Engineer: The target is a bacterial DUF4911 domain-containing protein: MLIAVITNRWRRSVIQCRTVSRYVRLDRKDISYVRYVFEGYDGVANVTTVDGLRAVVKVTAVPDFVDVVDGIIEALSREIRCELLS

The starting antibody Fv is: VH: QVQLQQSGAELVKPGASVKLSCKASGYTISKYLTNWVRQRPEQGLEWIGWILLSFDKTQYNEKFKGKATLTTDTSSSTAYMQLSRLTSEDSAVYFCARNRGPGALEYWGQGTLVTVSA VL: DIVMTQSPATLSVTPGDRVSLSCRASQSVSKLLHWYQQKSHESPRLLIKYASTLQSGIPSRFSGSGSGSDFTLSINSVEPEDVGVYYCQNSLLLPYTFGAGTKLELK

Analyst: All structures and outcomes here are computed, not measured experimentally.

Engineer: Numbering each chain sequentially, what does heavy-chain Lys57Leu do? The lysine lies against target Tyr33.

Analyst: The modelled interface deteriorates sharply, and no reliable pose emerges. Leucine may miss lysine's reach, or its charge near target Asp30.

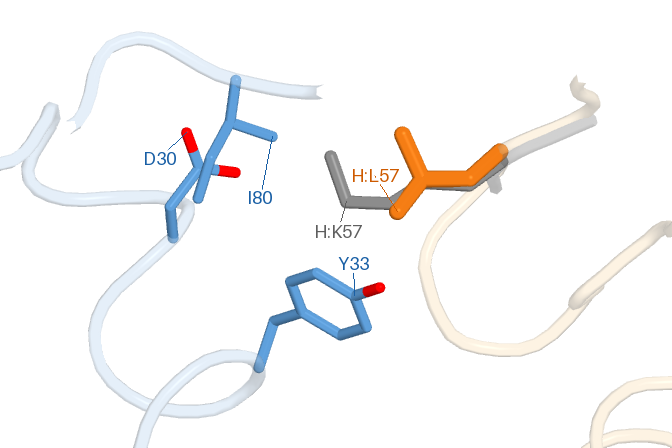
Heavy-chain Lys57Leu near target Asp30, Tyr33 and Ile80, with the old side chain gray, the new one orange and the target blue. Only one of the repeated predictions is pictured each time, with dashes for its possible hydrogen bonds; some don't hold up in repeat predictions, and the text doesn't count them.

Engineer: What about heavy-chain Leu52Ser/light-chain Leu32Phe? The first leucine touches target Tyr33 and Tyr36, the second Gly71 and Ile72.

Analyst: This pair is predicted to be severely damaging, leaving the binding mode uncertain. Serine could remove hydrophobic packing and phenylalanine could crowd the helix, but their effects cannot be separated.

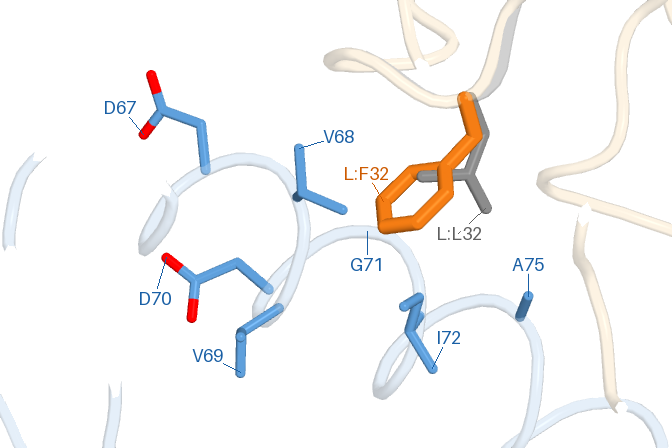
Light-chain Leu32Phe overlaid on the parent pose, near target Gly71 and Ile72.

Engineer: Heavy-chain Arg100 pairs with target Glu39, contacts Tyr36 and Gly40, and hydrogen-bonds to Tyr36's backbone. How does Arg100Asn fare?

Analyst: The modelled interface deteriorates greatly. Asparagine makes no lasting contact, probably being too short and uncharged. The pose shifts, moving heavy-chain Pro102 from target Ala75 and Leu76 toward Tyr41.

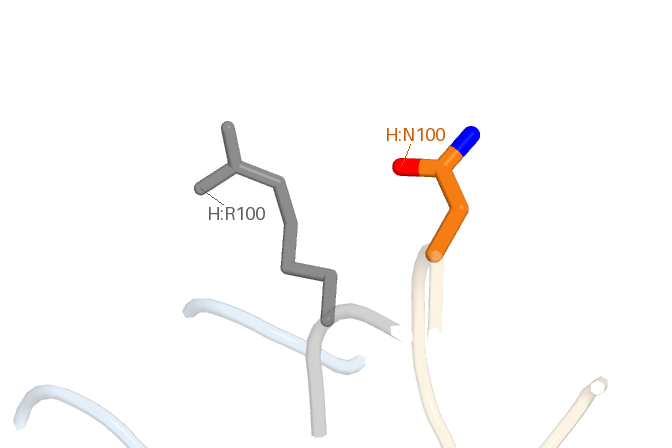
Heavy-chain Arg100Asn, with the old binder overlaid on the new pose.

Engineer: And heavy-chain Lys31Arg, where the backbone hydrogen-bonds to target Tyr36?

Analyst: It is predicted to be tolerated. The bond survives, and arginine adds packing on Tyr36 without evident benefit, so the parent sequence stands.

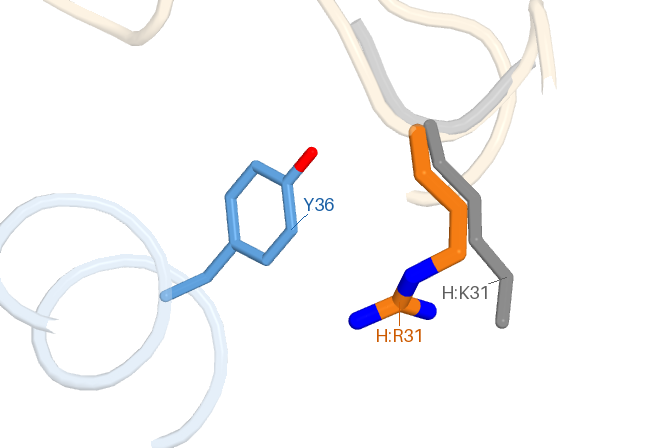
Heavy-chain Lys31Arg beside target Tyr36.

Engineer: Take heavy-chain Thr58Ile/Pro102Phe. Thr58 has no persistent contact, while Pro102 in CDR-H3 rests on target Ile72, Ala75 and Leu76.

Analyst: The modelled interface is essentially unchanged, and neither substitution is kept. Ile58 stays out of contact, while Phe102 retains proline's partners and adds target Val37. This hydrophobic patch apparently has room for a ring.

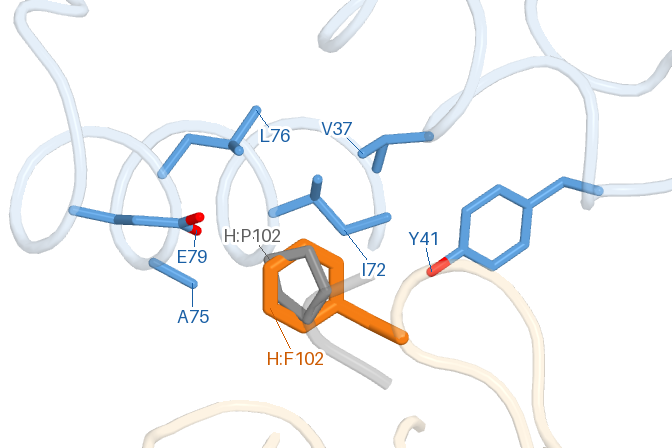
Heavy-chain Pro102Phe among target Val37, Ile72, Ala75 and Leu76.

Engineer: What happens with heavy-chain Lys31Ile/light-chain Leu32Tyr? Those sites hold the backbone bond to target Tyr36 and the packing on Gly71 and Ile72, respectively.

Analyst: Heavy damage is predicted, with no dependable pose. Both mutants with a ring at light-chain 32 fare badly, suggesting limited space, though each carries another substitution that could be responsible.

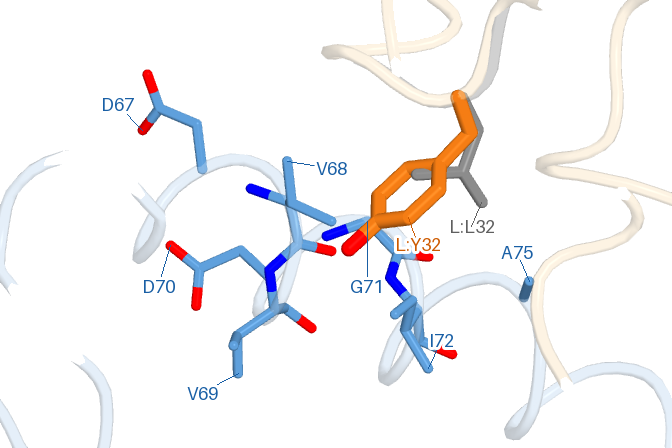
Light-chain Leu32Tyr overlaid on the parent pose, near target Gly71 and Ile72.

Engineer: Suppose light-chain Leu32Glu alone replaces that leucine against target Gly71 and Ile72.

Analyst: The modelled interface deteriorates drastically, and the antibody cannot be placed confidently. Burying a carboxylate against a nonpolar patch on an acidic helix is probably costly.

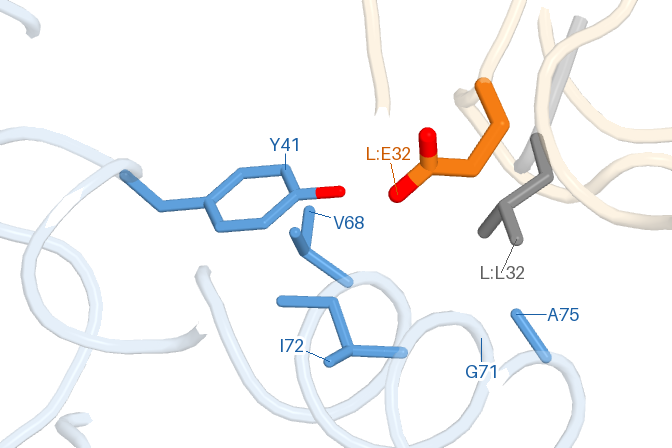
Light-chain Leu32Glu near target Val68, Gly71 and Ile72.

Engineer: What of heavy-chain Arg100Thr, at the residue touching target Tyr36, Glu39 and Gly40?

Analyst: That is predicted to be highly damaging and yields no trustworthy pose. Like asparagine, threonine presumably lacks the length and charge to replace arginine.

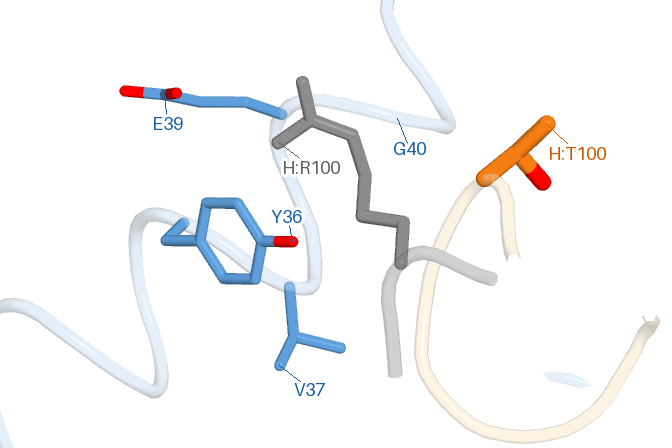
Heavy-chain Arg100Thr overlaid on the parent pose, near target Tyr36, Glu39 and Gly40.

Engineer: Heavy-chain Leu33 in CDR-H1 only grazes target Tyr36. What comes of Leu33Tyr?

Analyst: The modelled interface improves, and this mutant becomes the parent sequence. The ring packs against target Tyr36, probably filling space that leucine leaves open. That seems to outweigh heavy-chain Pro102 leaving target Ala75 and Leu76, and light-chain Tyr50 losing its hydrogen bond to target Tyr41.

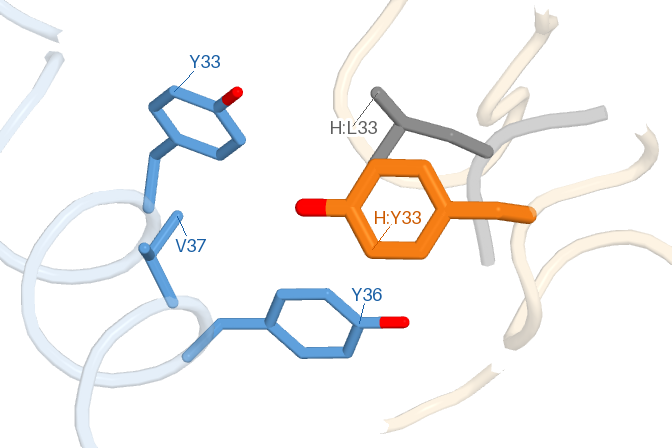
Heavy-chain Leu33Tyr beside target Tyr33, Tyr36 and Val37.

Engineer: Heavy-chain Pro102 now touches target Tyr41. How does Pro102Phe do by itself?

Analyst: It is predicted to be tolerated, and the parent sequence stays. The ring trades target Tyr41 for Val37, Ile72 and Ala75, so extra hydrophobic bulk alone seems insufficient.

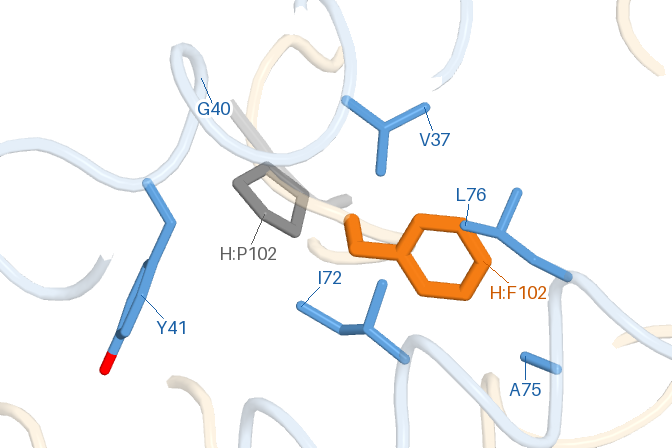
Heavy-chain Pro102Phe near target Val37, Tyr41, Ile72 and Ala75.

Engineer: Consider heavy-chain Gly101His/light-chain Ser30Arg. The glycine brushes target Gly40, and the serine scarcely meets Asp67 and Val68.

Analyst: Together they are predicted to be advantageous, and both enter the parent sequence. Heavy-chain His101 packs on target Gly40 and Tyr41 and hydrogen-bonds to Gly40's backbone. Light-chain Arg30 lies along target Asp70 and Gly71 and forms a salt bridge with Glu74, while light-chain Tyr50 regains its bond to Tyr41. Both larger side chains plausibly help by reaching underused surface, but neither can be credited alone.

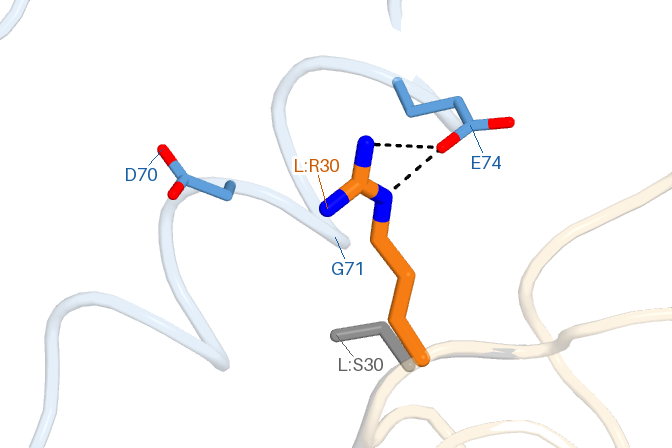
Light-chain Ser30Arg near target Asp70, Gly71 and Glu74, with the old binder overlaid on the new pose.

Engineer: And heavy-chain Phe55Val/light-chain Arg30Lys? The phenylalanine covers target Ser32, Tyr33 and Tyr36, and the arginine spans Asp70, Gly71 and Glu74.

Analyst: The modelled interface deteriorates, so both are dropped. Valine reaches only target Tyr33, while lysine keeps the Glu74 salt bridge but leaves Asp70. Lost aromatic packing is a likely cause, though lysine may contribute.

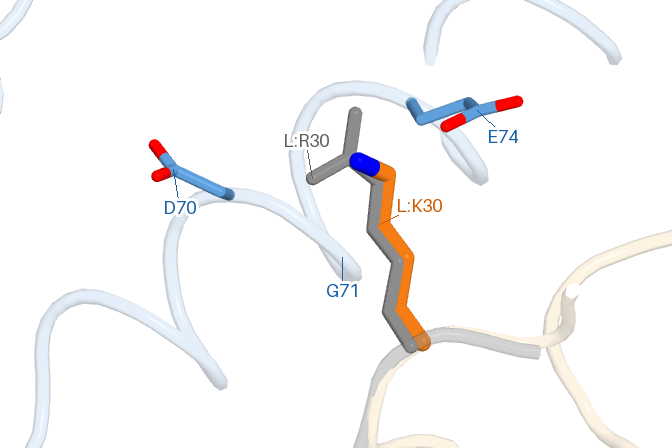
Light-chain Arg30Lys near target Asp70, Gly71 and Glu74.

Engineer: What does heavy-chain Lys31Thr do, given the backbone bond to target Tyr36?

Analyst: The modelled interface holds steady, and lysine stays. Threonine keeps the bond, as arginine does, suggesting that the main chain matters most here.

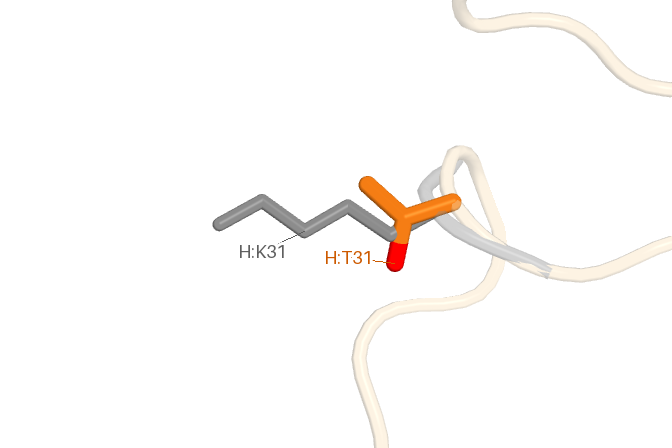
Heavy-chain Lys31Thr in close-up.

Engineer: How about heavy-chain Pro102Tyr? The proline currently sits against target Val37 and Tyr41.

Analyst: This substitution is predicted to be advantageous and joins the parent sequence. Tyrosine packs on target Val37, Ile72, Ala75 and Glu79, and hydrogen-bonds to Glu79 and, through a backbone interaction, Tyr41. Since phenylalanine brings no gain, the hydroxyl probably makes the difference, although those mutants have different parents.

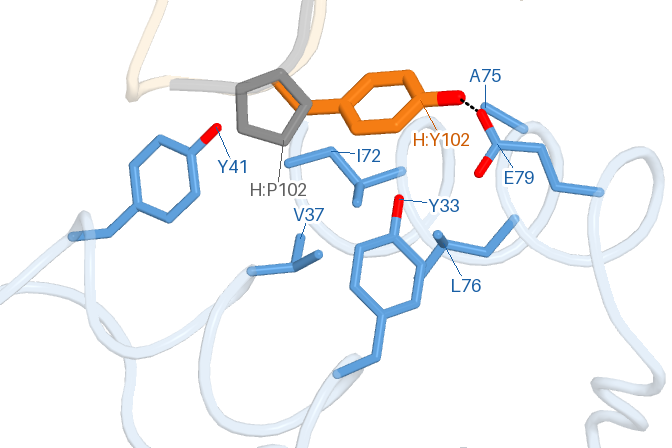
Heavy-chain Pro102Tyr among target Val37, Tyr41, Ile72, Ala75 and Glu79.

Engineer: Light-chain Leu93 in CDR-L3 leans on target Arg78. What follows from Leu93Glu?

Analyst: It is predicted to be tolerated but is not adopted. Glutamate keeps the packing and adds a salt bridge to Arg78. Light-chain Arg30 and Leu92 gain contacts, while heavy-chain Tyr102 loses its packing on target Glu79. The cost of stripping water from the charges may offset the new pairing.

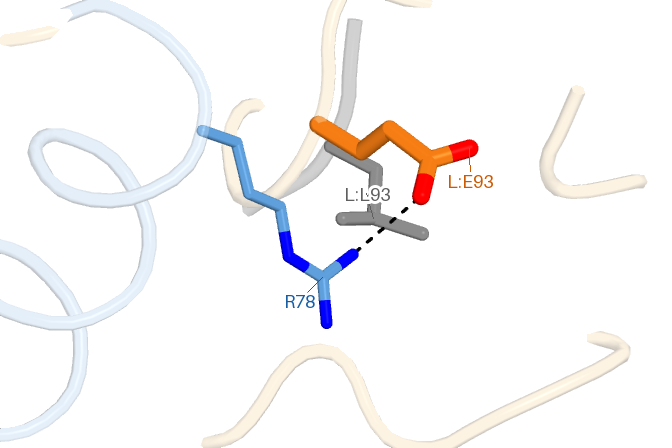
Light-chain Leu93Glu beside target Arg78.

Engineer: Which design comes out best overall?

Analyst: The one carrying heavy-chain Leu33Tyr/Gly101His/Pro102Tyr and light-chain Ser30Arg. Its modelled interface improves greatly on the start, and its pose is predicted with confidence: VH: QVQLQQSGAELVKPGASVKLSCKASGYTISKYYTNWVRQRPEQGLEWIGWILLSFDKTQYNEKFKGKATLTTDTSSSTAYMQLSRLTSEDSAVYFCARNRHYGALEYWGQGTLVTVSA VL: DIVMTQSPATLSVTPGDRVSLSCRASQSVRKLLHWYQQKSHESPRLLIKYASTLQSGIPSRFSGSGSGSDFTLSINSVEPEDVGVYYCQNSLLLPYTFGAGTKLELK

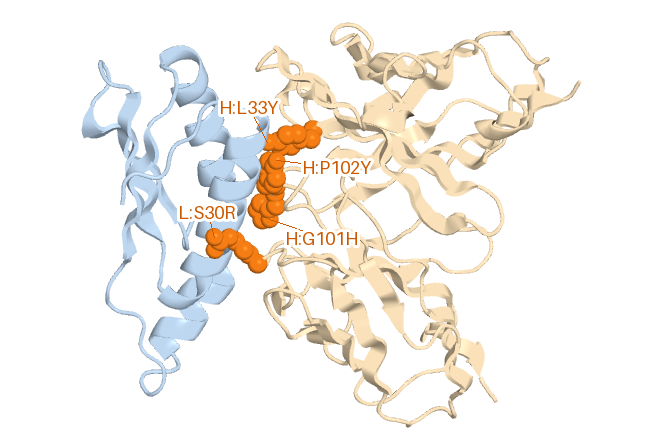
The final complex, with the target pale blue, the binder pale orange and side chains that differ from the start as orange spheres.

Engineer: What does this target want from a binder?

Analyst: The predictions favor aromatic and hydrophobic cover over target Tyr33 and Tyr36, supplied by heavy-chain Tyr33, Leu52 and Phe55. In CDR-H3 they favor Arg100 against target Tyr36 and Tyr102 bridging the hydrophobic patch and Glu79, with His101 at target Gly40 and Tyr41.

Long, positive side chains suit the acidic edges: heavy-chain Lys57 pairs with target Asp30 in the final model, and light-chain Arg30 with Glu74. Leucine suits light-chain 32, against target Gly71 and Ile72. Heavy-chain 31 accepts lysine, arginine or threonine, and light-chain 93 leucine or glutamate.

The predictions disfavor short, neutral residues at heavy-chain 100, leucine at heavy-chain 57 and an acid at light-chain 32. Rings at light-chain 32 and smaller residues at heavy-chain 52 or 55 also look risky, though that evidence comes only from paired substitutions.